Biochemist: The target is a bacterial HTH arsR-type domain-containing protein, with this sequence: MNTDEYSSLFKCLSEPVRLRILFLLLDKGELCVCDIVDTLGLSQSVVSRHLAYLRNNSLLSTRRAGVWVYYKVIKVSPFIDKLLALFHQSGESSPSLQSDLKQFSTCANRDCS

The starting minibinder is: SEEEANRDLVLRGEAYFAYVIMRQVRRGSGPVEFARAGRDAARDILRLFRRKGLRDPEIIAGVVEAMGERVLEDLSEEEREEAAREL

A model of the two together, with the target as the first chain:
């Protein structure tokens, strides 16, 4: 990676909402946009903008199963993959990131009407 | 760049459309409500594109086509005919 590519990566990772999205996906694997919105408690427009930003910067991909669209973190490079793995491991000590995982578990067993 | 900005807008539209459609599926919406929600979401995305200056007709047509295909994938032929009469 050149210096501009490193800079773009770190800009991508410098946003708290994007870190929350990434942590959730790193921990759960694949999620649809509704699950991310419901878990984070943010507006759909905010979540959609950050998902687009992450996808446009090649950190996320999508998979379709009928009308269902699932987002996941993709393998990019050895450096980025190791950095994200360290972030995921370190997030075990983060109260706010753990709170999101608890919210996801609550939402996963709930009625999403 | 213009290409990057256009790609960002297309990806935002994709995420929004997925949200709308998944909400309809989780609600158990009938074919008319499903197709109407898809049409309304597509209209909202096209308004966003116009507001942000994305006017490339090839990109716009591709987005509209892809959204229509997503709506139709879960509908039977009878459901598609019912939705078409409403729309």
């Amino acid at each position: 990676m050149n210096t501009d590519e490193y800079s773009s990566l770190f800009k991508c990772l410098s946003e708290p909402v994007r870190l929350r999205i990434l942590f959730l996906l790193l921990d759960k694997g694949e999620l649809c946009v509704c699950d991310i919105v419901d878990t984070l408690g943010l507006s759909q427009s905010v979540v959609s903008r950050h998902l687009a930003y992450l996808r446009n910067n090649s950190l996320l991909s999508t998979r379709r199963a009928g009308v269902w669209v699932y987002y996941k973190v993709i393998k990019v490079s050895p450096f980025i993959d190791k950095l994200l793995a360290l972030f995921h491991q370190s997030g075990e000590s983060s109260p706010s990131l753990q709170s999101d995982l608890k919210q996801f578990s609550t939402c996963a067993n709930r009625d999403c009407s | 760049s213009e290409e990057e900005a256009n790609r960002d807008l297309v990806l935002r539209g994709e995420a929004y459309f997925a949200y709308v459609i998944m909400r309809q599926v989780r609600r158990g919406s009938g074919p008319v409500e499903f197709a109407r929600a898809g049409r309304d979401a597509a209209r909202d995305i096209l308004r966003l594109f116009r507001r942000k200056g994305l006017r490339d007709p090839e990109i716009i047509a591709g987005v509209v086509e892809a959204m229509g295909e997503r709506v139709l994938e879960d509908l039977s032929e009878e459901e598609r005919e019912e939705a078409a009469r409403e729309l």

Structural biologist: All structures and binding effects here are computed predictions, so experiments might show something different.

Biochemist: The first trial changes the binder's arginine 12 to aspartate. Is this variant predicted to bind more strongly?

Structural biologist: No, it is predicted to bind far more weakly, so the start remains the running best. Arg12 rests against the target's Arg49 and Ala52. An acid might seem a better neighbour for Arg49, but the variant has no reliable bound arrangement. Perhaps the long side chain's packing and helix preference outweigh the charge repulsion.

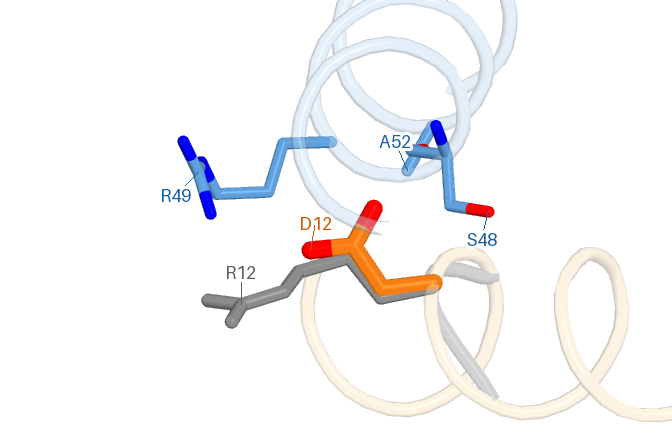
Arginine 12 (gray) to aspartate (orange), overlaid on the earlier pose, with target Ser48, Arg49 and Ala52 in blue. These views use one predicted model apiece and draw its polar contacts as dashes; a bond that most other predictions lack is treated as absent in the text.

Biochemist: Is the binder worse after changing isoleucine 21 to leucine?

Structural biologist: No, its modelled binding is far better, and it becomes the running best. Both side chains meet the target's Val67 from the first helix, but binder Met22 now also reaches Val67, and binder Asp74 meets target Gly66. Moving the branch away from the backbone may let this target loop settle closer.

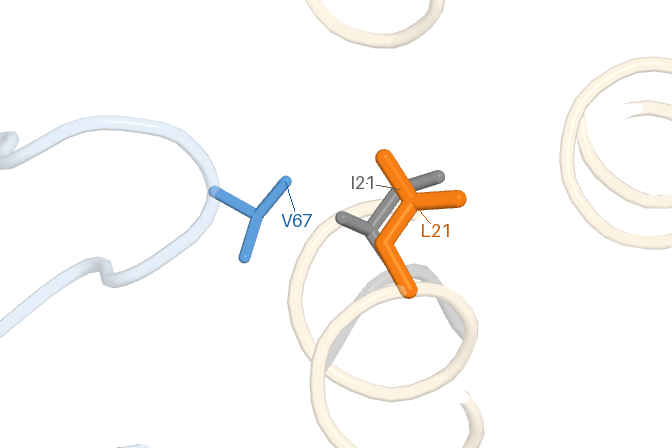
Isoleucine 21 to leucine, beside target Val67.

Biochemist: Does aspartate 74 to phenylalanine weaken or strengthen the association?

Structural biologist: It greatly weakens the predicted association. Asp74, in the binder's third helix, touches target Gly66 and Val67 and hydrogen-bonds to the Val67 backbone. Phenylalanine keeps only the Val67 packing. Binder Arg70 gains contact with target Arg64, but that apparently cannot replace the polar anchor.

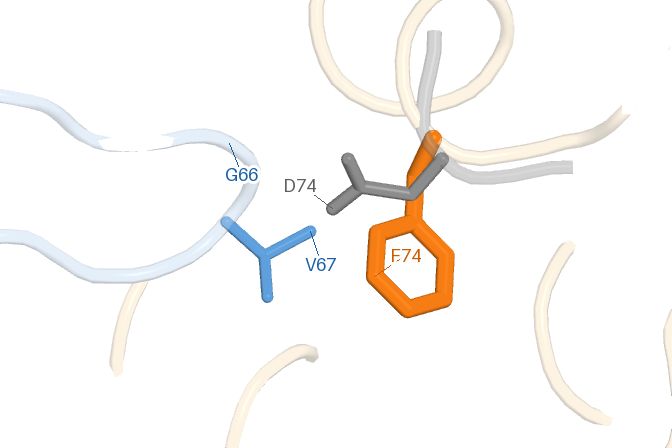
Aspartate 74 to phenylalanine, with target Gly66 and Val67.

Biochemist: Does arginine 70 to methionine make the binder stickier?

Structural biologist: No, it is expected to be less sticky. This third-helix swap removes a positive charge near target Arg64 and adds packing against Arg64 and Val67, which sounds helpful. Binder Asp74 loses touch with target Gly66, though the contacts don't clearly explain the decline.

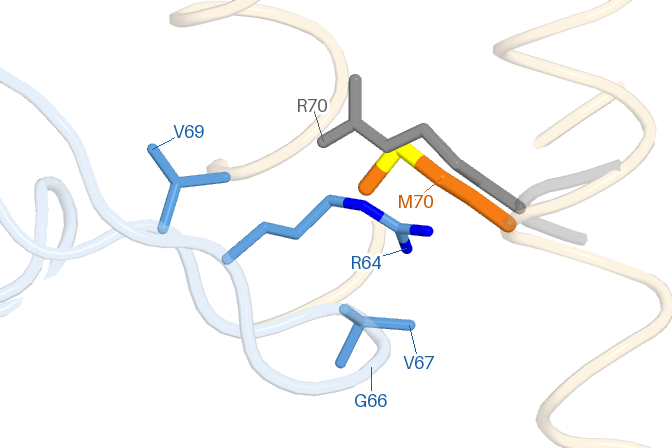
Arginine 70 to methionine, near target Arg64, Gly66, Val67 and Val69.

Biochemist: Would you say tyrosine 16 to glutamine pushes affinity up or down?

Structural biologist: Up, in the predictions, and the swap is carried forward. Either residue lies against the target's Gln44 from the first helix. A smaller, flexible side chain may suit that polar neighbour better than a ring, although no new contact accounts for the gain.

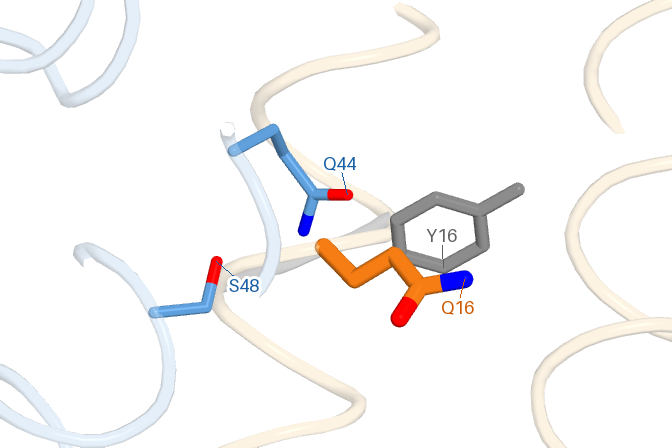
Tyrosine 16 to glutamine, with target Gln44 and Ser48.

Biochemist: What is the expected affinity change for arginine 7 to glutamate, glutamine 16 to methionine and valine 25 to glycine together?

Structural biologist: A large predicted decrease. In the running best, Arg7 hydrogen-bonds to target Asn56, Gln16 contacts target Gln44, and Val25 leans on target Trp68. The variant cannot be placed with confidence. Glycine removes a hydrophobic side chain and may loosen the first helix, but no single swap can be blamed.

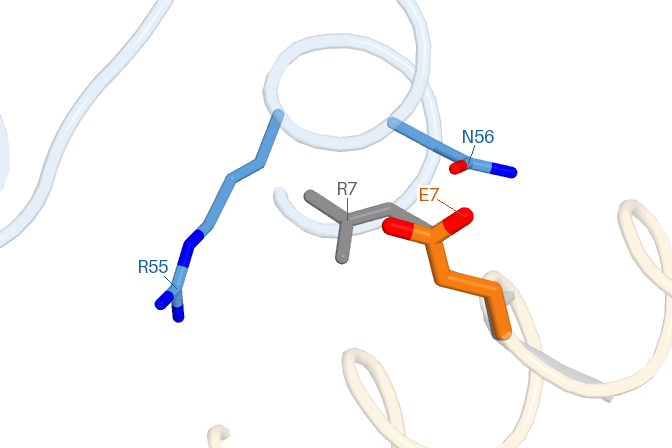
Arginine 7 to glutamate, overlaid on the earlier pose near target Arg55 and Asn56.

Biochemist: Is the leucine 11 to proline variant predicted to bind more strongly?

Structural biologist: No, its computed binding is far weaker. Leu11 nestles among the target's Ala52, Arg55 and Asn56, whereas the variant finds no dependable position. Proline lacks the backbone hydrogen a helix needs, so it probably distorts the first helix as well as removing leucine's packing.

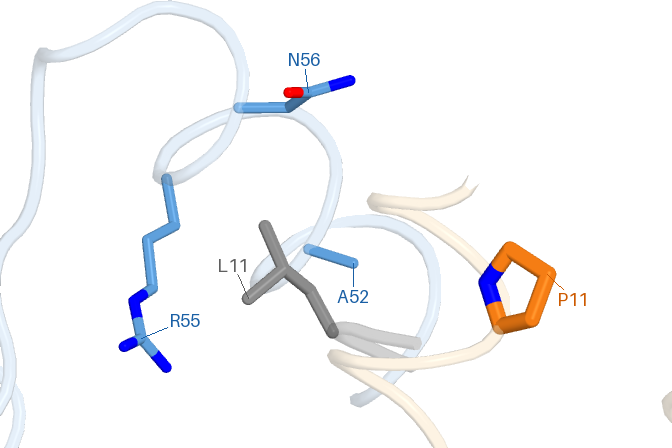
Leucine 11 to proline, overlaid on the earlier pose by target Ala52, Arg55 and Asn56.

Biochemist: After arginine 27 to asparagine, is the binder worse than the running best?

Structural biologist: Yes, it is predicted to bind much worse. Arg27, on the first helix, only grazes the target's Asp111, and asparagine makes no consistent contact. So small a contact change hardly explains the result, though longer-range attraction to the target's acidic residues might matter.

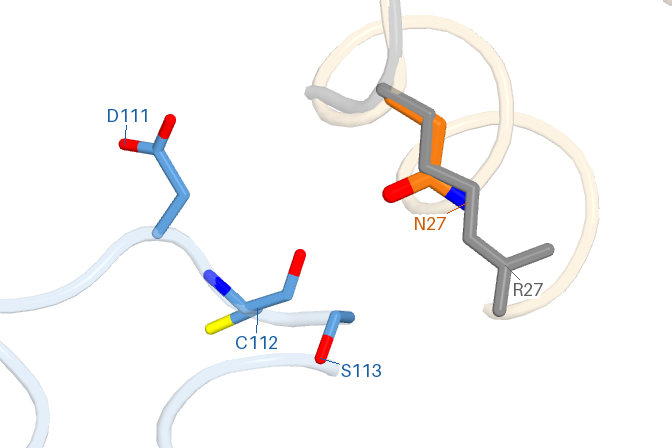
Arginine 27 to asparagine, with target Asp111, Cys112 and Ser113.

Biochemist: Does combining aspartate 8 to proline, leucine 11 to methionine and arginine 26 to alanine weaken or strengthen the association?

Structural biologist: It sharply weakens the modelled association. Beforehand, Asp8 brushes target Ala52, Tyr53 and Asn56, Leu11 sits against that same target helix, and Arg26 forms a salt bridge with target Asp35 while touching Trp68. The variant's placement is uncertain. A proline within the first helix and the removal of a salt bridge are both plausible causes, but this trial cannot separate the swaps.

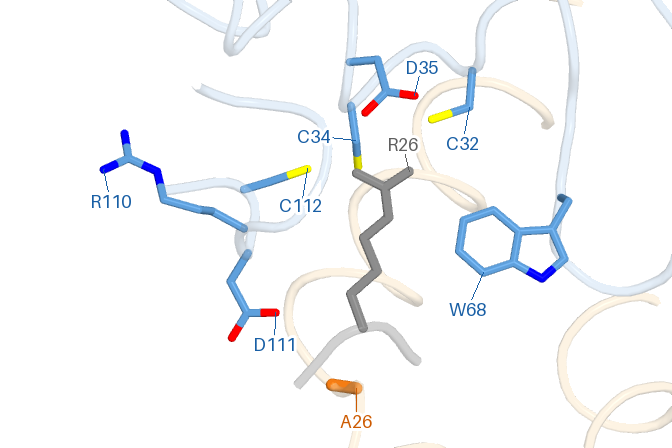
Arginine 26 to alanine, overlaid on the earlier pose near target Asp35, Trp68 and Arg110.

Biochemist: Does leucine 21 to tyrosine make the binder stickier?

Structural biologist: No, far less sticky, by prediction. Leucine fits against the target's Val67, while tyrosine leaves no trustworthy picture of the complex. I infer that its large ring is too bulky for the space beside this loop.

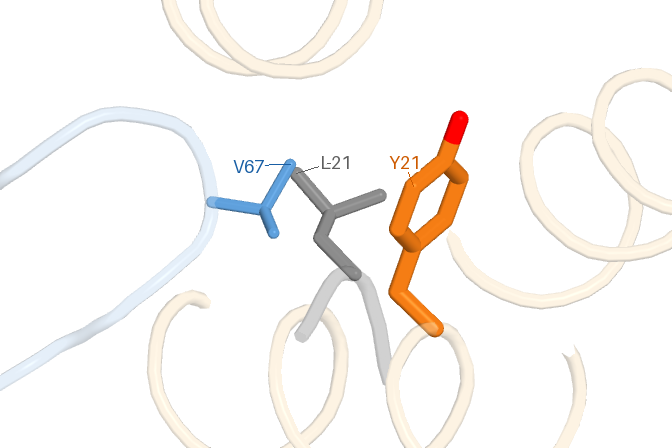
Leucine 21 to tyrosine, beside target Val67.

Biochemist: And does leucine 21 to valine push affinity up or down?

Structural biologist: Predicted affinity goes a long way down, so leucine stays. Valine still touches target Val67, but binder Met22 no longer does. Valine and isoleucine both branch next to the backbone and both fare much worse than leucine, suggesting that shape matters here as well as hydrophobicity.

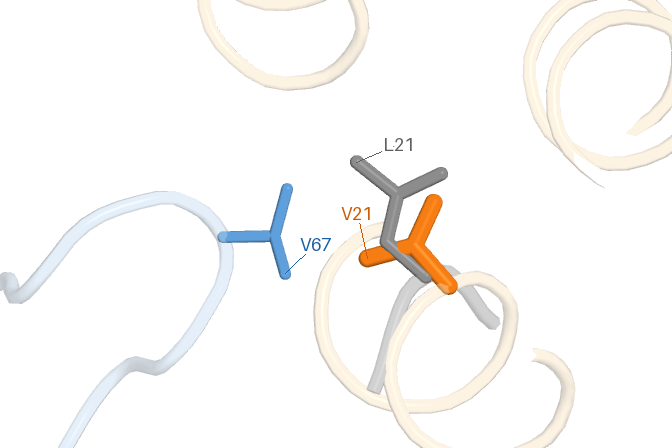
Leucine 21 to valine, beside target Val67.

Biochemist: What affinity change is expected for arginine 7 to lysine?

Structural biologist: A decrease is expected. Lysine keeps the positive charge and the contact with target Asn56 but loses the hydrogen bond to it. Binder Arg26 also picks up contact with target Cys112. Arginine's longer reach and multiple hydrogen-bond donors probably suit Asn56 better.

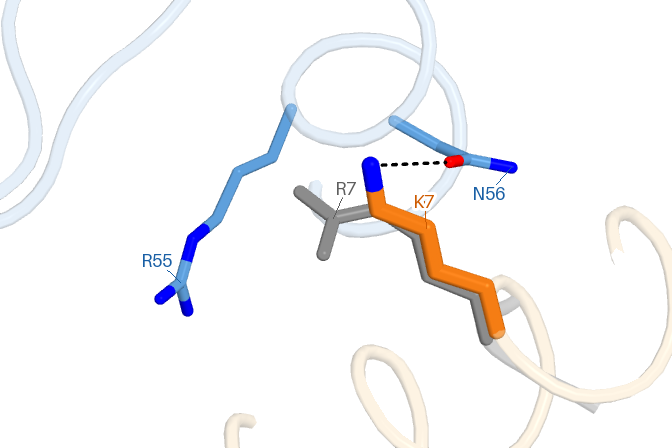
Arginine 7 to lysine, with target Arg55 and Asn56.

Biochemist: Is the aspartate 8 to glutamate variant predicted to bind more strongly?

Structural biologist: Yes, its predicted binding is stronger, making it the running best. Aspartate only skims the target's Ala52, Tyr53 and Asn56, while glutamate settles against all three. Binder Arg7 also gains a hydrogen bond to the Asn56 backbone, and binder Arg12 meets target Ser48. With the charge unchanged, the extra methylene probably supplies useful reach.

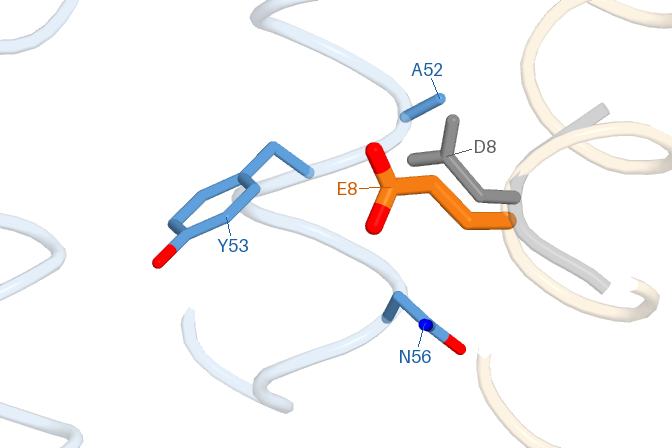
Aspartate 8 to glutamate, with target Ala52, Tyr53 and Asn56.

Biochemist: Is the binder worse after glutamate 8 to valine, alanine 15 to leucine and arginine 23 to glutamate?

Structural biologist: Yes, computed binding is far worse. In the running best, Glu8 covers the patch just described, Ala15 sits against target Ser48, and Arg23 touches target Ser113. No convincing complex emerges for the variant. Lost reach, crowding and charge reversal could each contribute, but their effects are entangled.

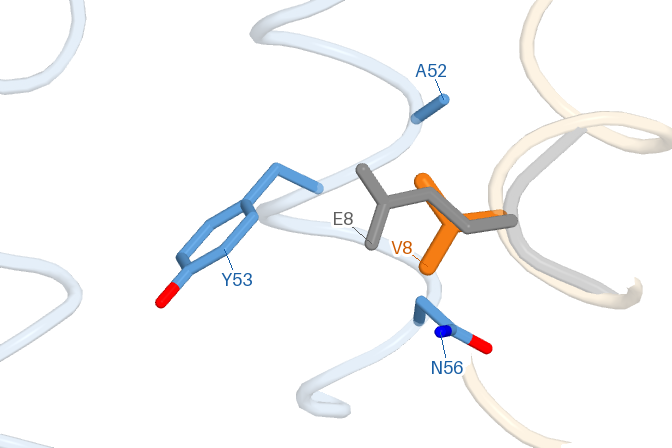
Glutamate 8 to valine, overlaid on the earlier pose by target Ala52, Tyr53 and Asn56.

Biochemist: Do glutamine 16 to methionine, methionine 22 to glutamine and glutamate 77 to proline together weaken or strengthen the association?

Structural biologist: They strengthen the predicted association, and all three are kept. Binder Met22 lies against target Cys32, Val33, Cys34, Val67 and Trp68. Glutamine retains the Val67 and Trp68 packing and hydrogen-bonds to the backbones of Cys34 and Val67, as its amide can both donate and accept. Binder position 16 only grazes target Gln44 and Ser48 either way, and position 77, in the fourth helix, has no lasting contact before or after. The new hydrogen bonds are an attractive explanation, but no variant isolates them.

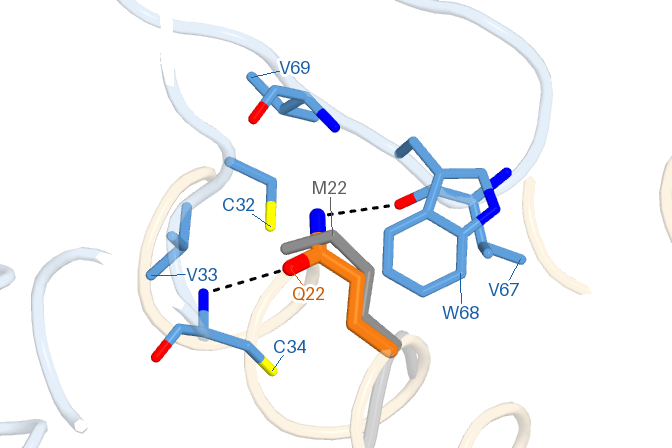
Methionine 22 to glutamine, among target Cys32, Val33, Cys34, Val67 and Trp68.

Biochemist: In your view, does tyrosine 19 to proline push affinity up or down?

Structural biologist: Down, as modelled. Tyr19 spreads across the target's Val33, Cys34, Val37 and Gln44, while proline reaches only Val33 and Gln44. The backbone of binder Ala15 gains a hydrogen bond to target Ser48, but binder Gln22 loses its bond to Cys34. Reduced packing and a strained first helix may both contribute.

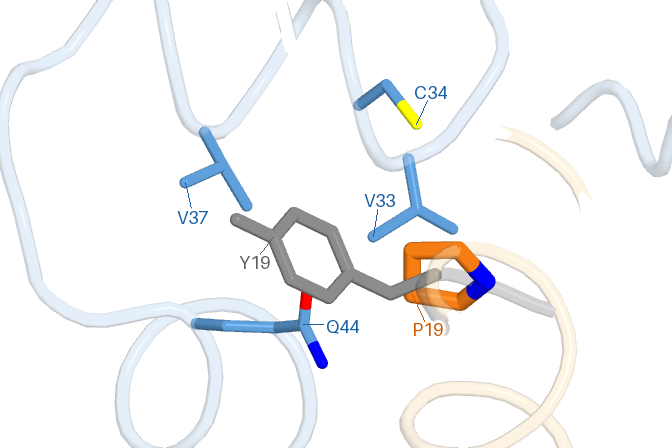
Tyrosine 19 to proline, with target Val33, Cys34, Val37 and Gln44.

Biochemist: Which design ranks best overall?

Structural biologist: The one carrying Glu8, Met16, Leu21, Gln22 and Pro77. It is predicted to bind far better than the start, with a confidently modelled interface. Its sequence is: SEEEANRELVLRGEAMFAYVLQRQVRRGSGPVEFARAGRDAARDILRLFRRKGLRDPEIIAGVVEAMGERVLEDLSPEEREEAAREL

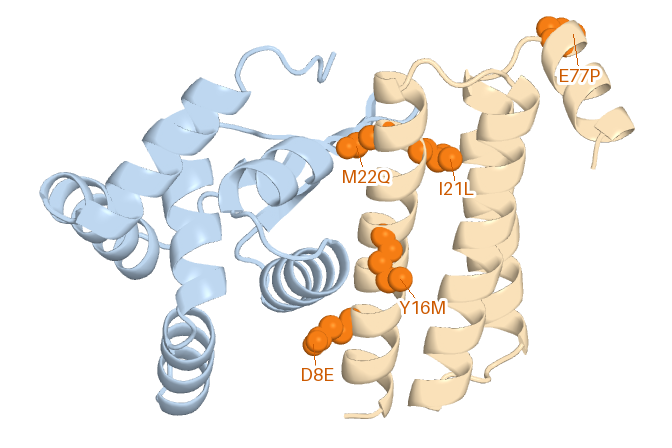
The final complex, with the target pale blue, the binder pale orange and side chains differing from the start as orange spheres.

Biochemist: So what does this target want from a binder?

Structural biologist: The predictions favor one long helix carrying most of the interface. Near its beginning, arginine at 7, glutamate at 8 and leucine at 11 supply hydrogen bonding and packing around target Asn56, while binder Glu14 pairs with target Arg55. Further along, they favor arginine over aspartate at 12, a flexible side chain over tyrosine at 16, and tyrosine's broad ring at 19.

Around the target's Val67 and Trp68, the preferred design has leucine at 21, valine at 25 and glutamine at 22, though that glutamine is only assessed alongside other swaps. Binder Arg23 and Arg26 meet the acidic patch of target Asp35 and Asp38, and arginine is also favored at 27. From the third helix, Glu73 pairs with target Arg64 and Asp74 rests against target Val67.

The predictions argue against prolines within the first helix, tyrosine or beta-branched residues at 21, and phenylalanine at 74. They also caution against removing an arginine merely because a like charge is nearby, since the replacements tried at 12 and 70 both lower predicted affinity.